# Reading the interface between a minibinder and the UNC5B ZU5 domain

The surface covered by this binder lay on the ZU5 domain of the mouse netrin receptor UNC5B. It consisted of β-strands bearing hydrophobic and polar side chains, bordered by loops with several charged residues.

Target sequence: SSVSGTFGCLGGRLSLPGTGVSLLVPNGAIPQGKFYDLYLHINKAESTLPLSEGSQTVLSPSVTCGPTGLLLCRPVVLTVPHCAEVIAGDWIFQLKTQAHQGHWEEVVTLDEETLNTPCYCQLEAKSCHILLDQLGTYVFMGES

The binder was a helical miniprotein of 74 residues.

Starting sequence: MESARERLRRVERRRPGDPRRQNQYIGFSIVVAAGYDDVSPEAFALYNELLDKAEAEEPIDVDEYIARLERILR

Here is the predicted structure of the unmutated complex.
Amino acid sequence: SSVSGTFGCLGGRLSLPGTGVSLLVPNGAIPQGKFYDLYLHINKAESTLPLSEGSQTVLSPSVTCGPTGLLLCRPVVLTVPHCAEVIAGDWIFQLKTQAHQGHWEEVVTLDEETLNTPCYCQLEAKSCHILLDQLGTYVFMGES
Amino acid sequence: MESARERLRRVERRRPGDPRRQNQYIGFSIVVAAGYDDVSPEAFALYNELLDKAEAEEPIDVDEYIARLERILR
Repeated sequence: SSVSGTFGCLGGRLSLPGTGVSLLVPNGAIPQGKFYDLYLHINKAESTLPLSEGSQTVLSPSVTCGPTGLLLCRPVVLTVPHCAEVIAGDWIFQLKTQAHQGHWEEVVTLDEETLNTPCYCQLEAKSCHILLDQLGTYVFMGES
Repeated sequence: MESARERLRRVERRRPGDPRRQNQYIGFSIVVAAGYDDVSPEAFALYNELLDKAEAEEPIDVDEYIARLERILR
């Protein structure tokens, strides 16, 4: 699944229908006079996920919003579905991003965000929302 | 489930004294609370307004934005 669109300084919304994945781009995230081709892609291959170690479990699809590495002038909102309700337990959500060369790095543990974290997340019953400055590949892991 | 008011209050308590990040996070919280699947024009406008104020480093009255959000949610 993938979708793309051209966005300018008025922003807009890019959604993958039926998936729960979307990107909301506010006014001014793209500079006046510029246009970027943005895209969303759900990575379906299991080899594209972080390895589950110990009590960690993958709770969301891996989603790429691109162009990968693009820094926007204002933060955008990436929304990703999660399956924590289907898998019983009290989950501690961790956001991971795929670094250069394919390594997965922890970005933030939800509810432990500080002023220095690059992302802020808010959890809903079936979705998690990420306020982010840099486009890339993201996945949620849970530890129970 | 965390209420819209509780969501915005939590942002206020975690980020005191930094208007840029506070305003970004309040705007984000409004979009989440108002419906991430079908963001209303009113919620999107509040988000854009708060991002403008973030770049201006303008402090905001969180109670004002809670009231505006509650009107959107009706």

All structures and outcomes here came from computational prediction and assessment of the interface, not from measurement.

At the start, binder helix 2 lay across target strand residues L24, V77, Y120, H129 and L131. Helix 1 reached the target's acidic D111, E113 and E124, while helix 3 covered its P26, R74 and P75. Each mutant was made from the best design so far, called the incumbent, and compared with it. Replacements always refer to binder positions.

## 1. Q24R

Binder Q24, in helix 2, rested against target P75. Its replacement by arginine was expected to enhance affinity, and the mutant became the incumbent.

R24 kept the proline contact and added a salt bridge to target D133. The longer, positively charged side chain probably helped by reaching a nearby acid without giving up existing packing.

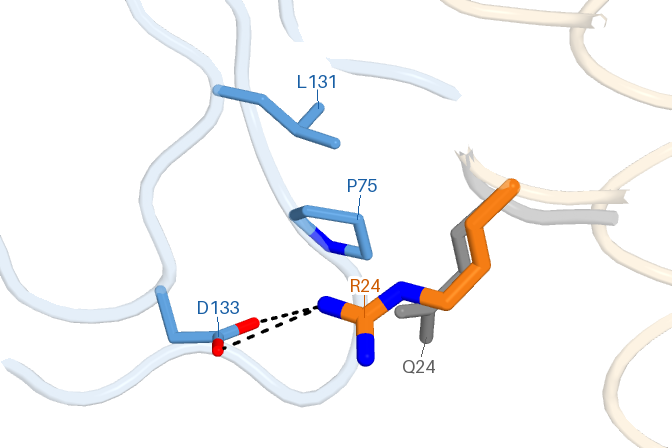
Q24R beside target P75, L131 and D133, with the old side chain in gray, the new one in orange and target residues in blue. Dashes in these pictures mark polar contacts in a single prediction; some don't hold up in repeat predictions, and the text doesn't count them.

## 2. F44T and D52G

In helix 3, binder F44 lay against target L24, V25 and P26, and binder D52 formed a salt bridge with target R74. Replacing both brought a large predicted loss, and neither change was kept.

T44 found no stable partner, and G52 only grazed target R74. Losing a broad hydrophobic surface and a charge pair could explain the result, and glycine also tends to destabilize helices. The share of each replacement could not be separated.

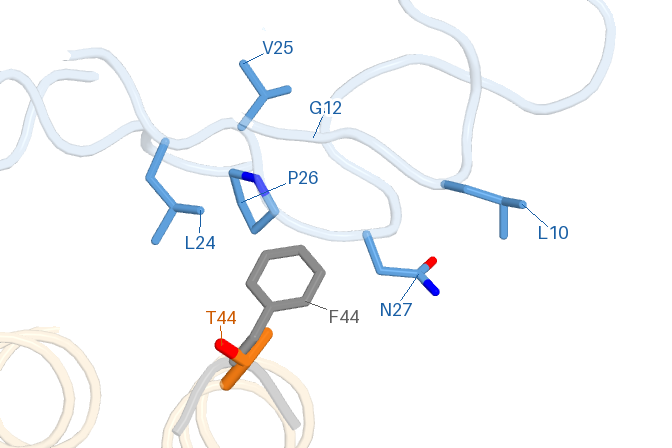
F44T with target L10, G12, L24, V25, P26 and N27.

## 3. Y25F and F28L

This mutant altered two aromatic residues of helix 2. Y25 touched target Y120 and L131, while F28 nestled among target V77, Y120, C121, Q122, H129, I130 and L131. The mutant was predicted to bind far more weakly and was set aside.

F25 retained both of the tyrosine's partners, but L28 reached only target V77, Y120 and Q122. Leucine may have been too small to cover these strands, although the accompanying Y25F could also have contributed.

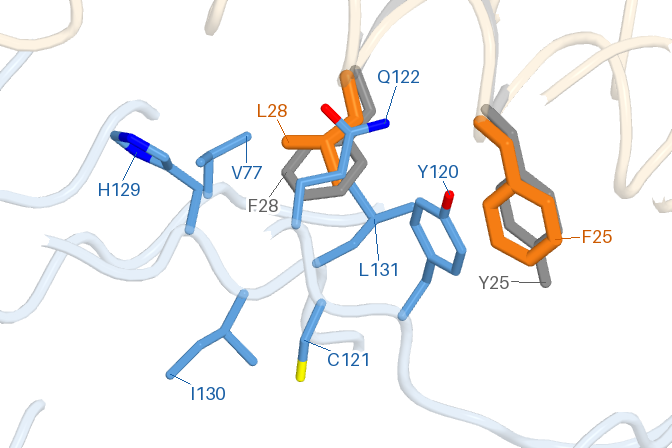
F28L and Y25F with target V77, Y120, C121, Q122, H129, I130 and L131.

## 4. L51Y

Binder L51, in helix 3, fitted against target loop residues P26, R74 and P75. Tyrosine here was expected to reduce affinity sharply, so leucine stayed.

Y51 still met target R74 and P75 but lost P26, and binder R24 no longer rested on target P75. The larger, rigid ring probably fitted this spot poorly and disturbed the packing around it.

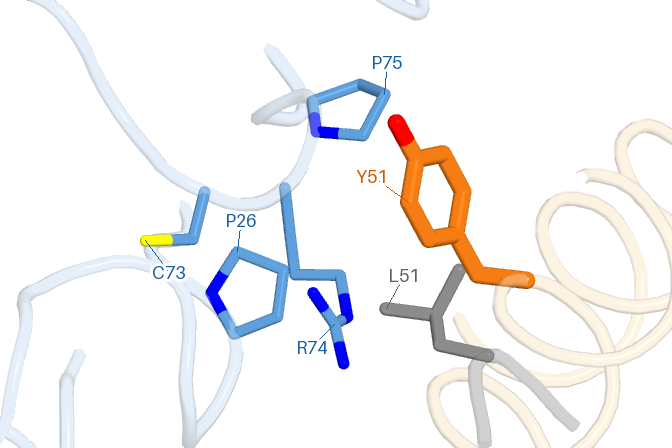
L51Y with target P26, C73, R74 and P75.

## 5. V39W

Binder V39 sat in the loop between helices 2 and 3, just brushing target L24. Tryptophan produced a large predicted loss and was not adopted.

W39 made only a glancing contact with target R13, while binder Y25 exchanged target L131 for L115. The bulky indole may have shifted the binder while adding little packing of its own.

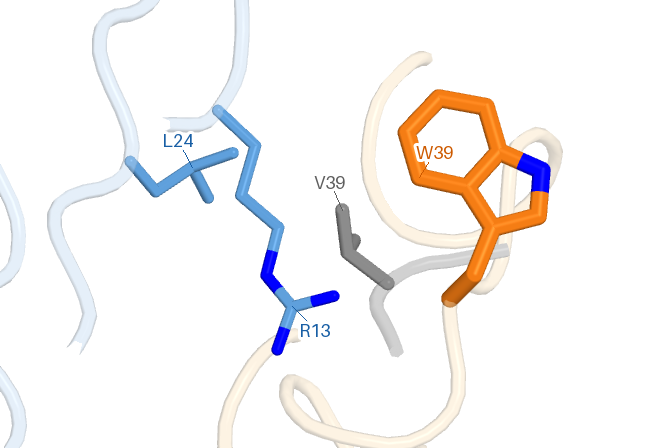
V39W with target R13 and L24.

## 6. Y25F

Here Y25F was made alone, removing the hydroxyl from the helix 2 ring that touched target Y120 and L131. The mutant was predicted to bind much more weakly, and the incumbent stood.

F25 contacted target L115 and Y120 but left L131. Elsewhere, binder R7 lost its salt bridge to target E124, and binder S29 its hydrogen bond to target Q122. The hydroxyl had shown no hydrogen bond to the target, so the cost may have come from this wider rearrangement. The result also meant that mutant 3 could not be blamed on F28L alone.

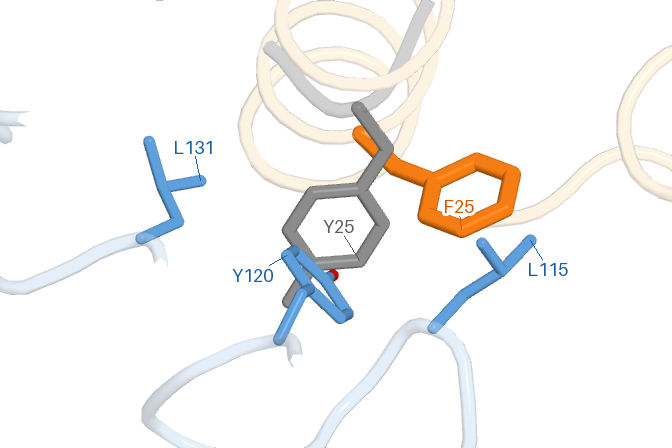
Y25F with target L115, Y120 and L131.

## 7. R7Y

Binder R7, in helix 1, lay along target Q122, hydrogen-bonded to it and formed a salt bridge with target E124. A large predicted loss followed its replacement by tyrosine, so arginine was retained.

Y7 preserved both interactions with target Q122, but a neutral ring could not supply the salt bridge. That missing charge pair was a likely cause, perhaps compounded by loss of the hydrogen bond from binder S29 to target Q122.

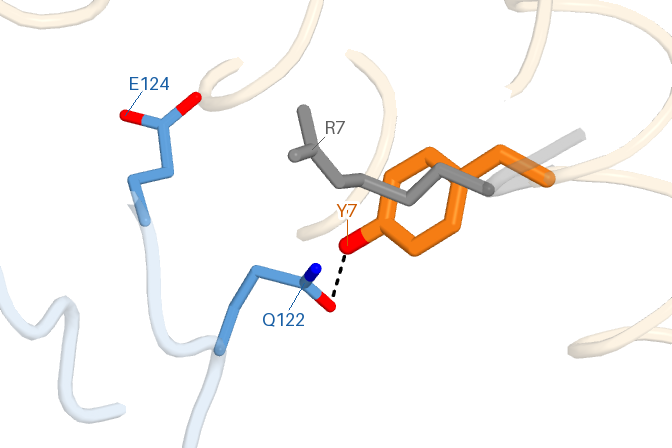
R7Y with target Q122 and E124.

## 8. R15F

In the incumbent, binder R15 occupied the loop after helix 1 and only skimmed target T114 and L115. Phenylalanine was expected to enhance affinity slightly, and it joined Q24R in the new incumbent.

F15 had no persistent contact with the target, so the contacts did not explain this small gain.

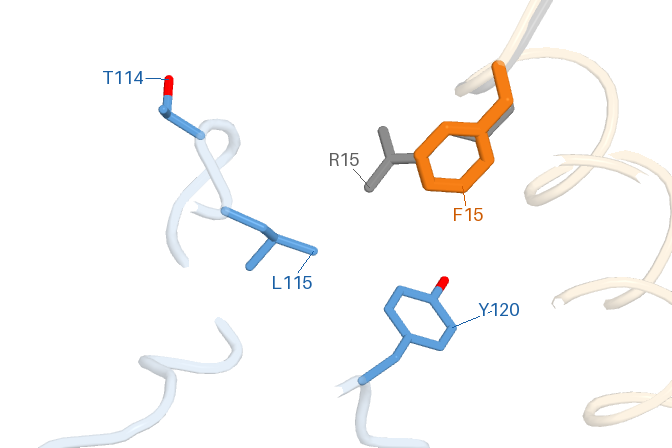
R15F with target T114, L115 and Y120.

## 9. S3T

Binder S3, near the amino terminus, had no stable partner on the target. Threonine left predicted affinity about the same and was not carried forward.

T3 was likewise unengaged. Some contacts shifted elsewhere, but a conservative replacement away from the interface probably had little to offer or disrupt.

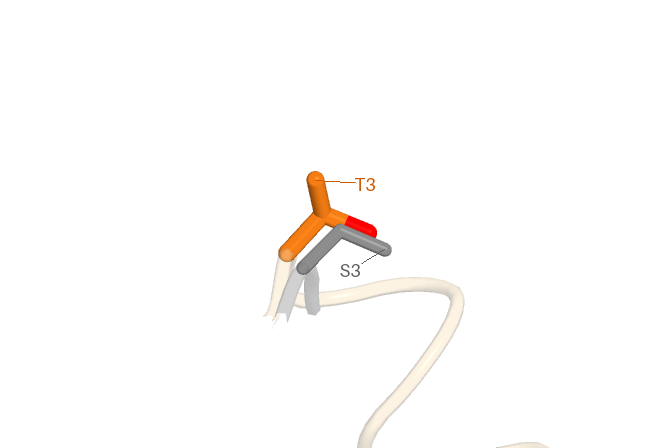
S3T, with no target residue near enough to be drawn.

## 10. V39M

Binder loop residue V39, which now leaned on target L24, was replaced by methionine. Predicted binding hardly changed, and valine remained.

M39 kept the contact with target L24. Together with mutant 5, this suggested that the site could accommodate a flexible hydrophobic chain more readily than a large, rigid ring.

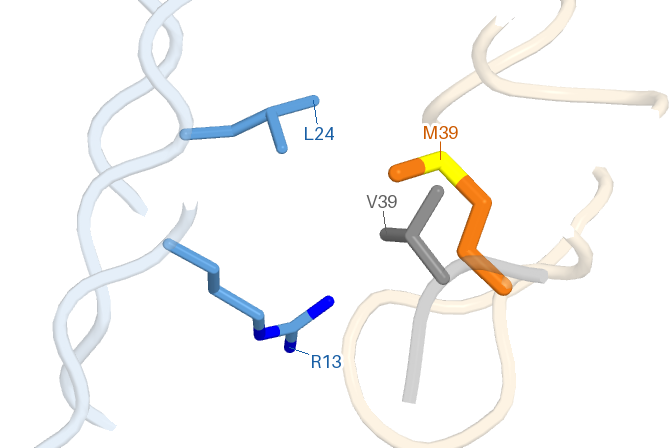
V39M with target R13 and L24.

## 11. R14G

At the end of helix 1, binder R14 made only light contact with target E112, E113, L115 and Y120. With glycine there, the mutant was predicted to bind about as tightly as the incumbent, which stayed in place.

G14 merely grazed target T117, while binder R10 gained hydrogen bonds to the backbone of target L115 and N116. These may have offset losses elsewhere, including the salt bridge from binder R24 to target D133. The R14 side chain seemed dispensable in this setting.

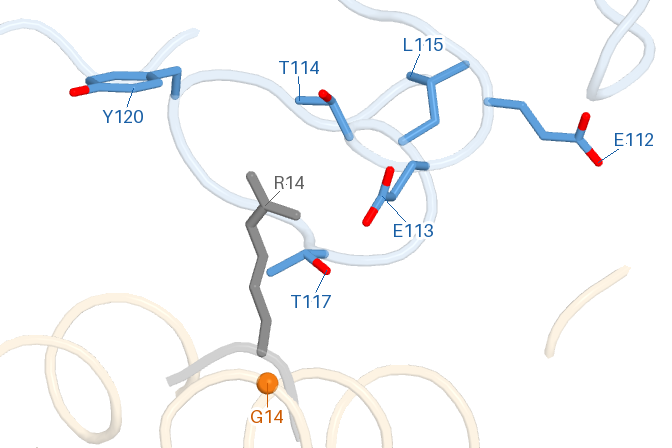
R14G with target E112, E113, T114, L115, T117 and Y120.

## 12. F15R and Y36M

Binder F15, which lacked a stable contact, reverted to arginine, and binder Y36 became methionine. Y36, in the loop after helix 2, had touched target T79, S127 and H129 and hydrogen-bonded through its backbone to target R13. The pair gave a predicted gain, and both entered the incumbent.

R15 lay against target E113 and formed a salt bridge with it. M36 kept the backbone bond and the contact with target H129, but traded the target's polar T79 and S127 for its hydrophobic L24 and V77. That patch plausibly suited a flexible, nonpolar chain, although this comparison did not isolate either replacement.

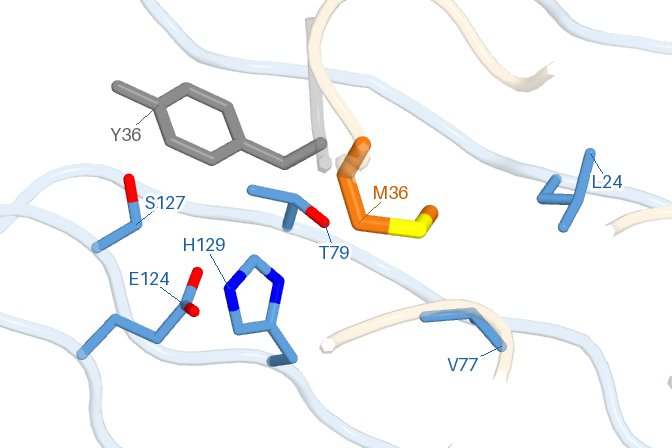
Y36M with target L24, V77, T79, E124, S127 and H129.

## 13. Y25F

Y25F was made in the new incumbent, where binder Y25 touched target E113, Y120 and L131. Affinity was expected to stay roughly level, and tyrosine was kept.

F25 held on to target Y120 and L131, and binder R7, R10 and V11 gained contacts with target L115. Unlike in mutant 6, the binder's R7 salt bridge and S29 hydrogen bond survived. The effect of removing the hydroxyl therefore appeared to depend on the surrounding sequence and how the binder settled.

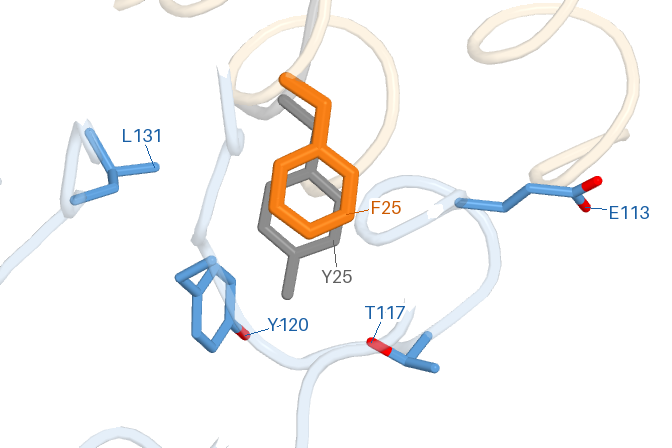
Y25F with target E113, T117, Y120 and L131.

## 14. R15Y

Binder R15, now paired with target E113, was replaced by tyrosine. No appreciable change in affinity was predicted, and the incumbent remained.

Y15 lost the salt bridge and only brushed target T114, while binder R7 and R10 gained hydrogen bonds to target Q122 and Y120, respectively. As mutant 8 had also suggested, a positive charge at position 15 probably mattered little.

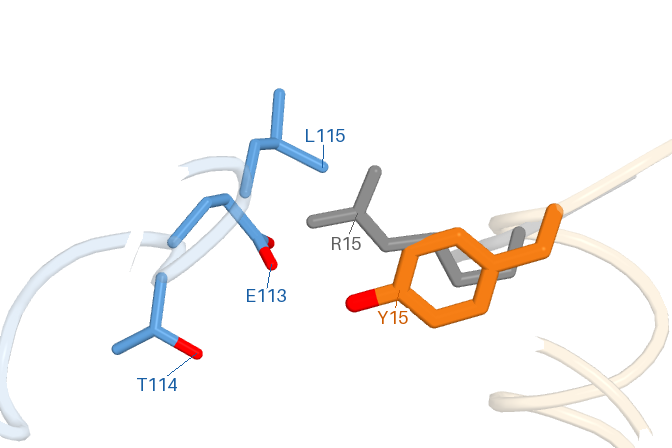
R15Y with target E113, T114 and L115.

## 15. M36F

Binder M36 lay against target L24, V77 and H129, with its backbone bonded to target R13. Phenylalanine was expected to reduce affinity, so methionine stayed.

F36 retained only a faint contact with target R13, and binder V39 lost its packing against target R13 and L24. The rigid ring probably could not settle where methionine had, displacing the loop.

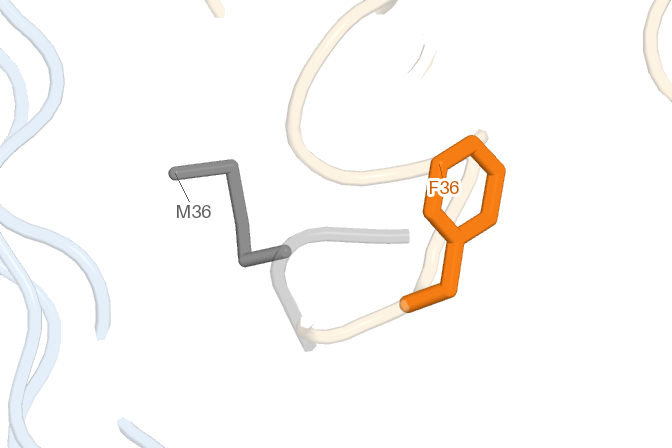
M36F, with the old binder laid onto the new pose and no target residue near enough to be drawn.

## The resulting design

The best design overall was mutant 12, which had a confidently modelled interface and was predicted to bind far more tightly than the start. Because position 15 had returned to arginine, it differed from the start only by Q24R and Y36M.

Final sequence: MESARERLRRVERRRPGDPRRQNRYIGFSIVVAAGMDDVSPEAFALYNELLDKAEAEEPIDVDEYIARLERILR

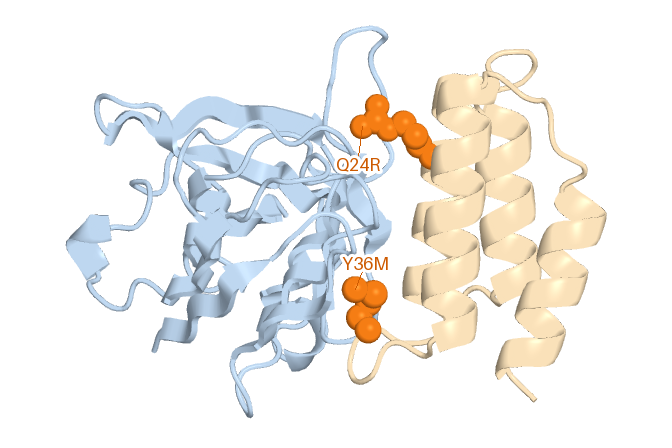
The whole final complex, with the target in pale blue, the binder in pale orange and side chains that differ from the start as orange spheres.

## What this target wanted from a binder

The predictions favored hydrophobic coverage of the target's strands and neighboring prolines. In the binder, aromatic F28, F44 and Y47 supplied much of it, together with leucine at 51 and flexible methionine at 36. The case for F28 and F44 rested on their contacts and on double mutants, and Y47 was never varied. Tyrosine was the safer ring at 25, since phenylalanine was tolerated in only one setting.

Around this center, the predictions favored complementary charges: binder arginines at 7 and 24 facing target E124 and D133. Binder D52 and E55 paired with target R74, though neither was tested alone. Binder positions 3, 14 and 15 tolerated the replacements tried, and 39 accepted valine or methionine.

The changes to avoid, according to the predictions, were bulky rings at binder positions 39 and 51, phenylalanine at 36, loss of the positive charge at 7, and the paired replacements that shrank side chains at 44 and 52 or at 25 and 28.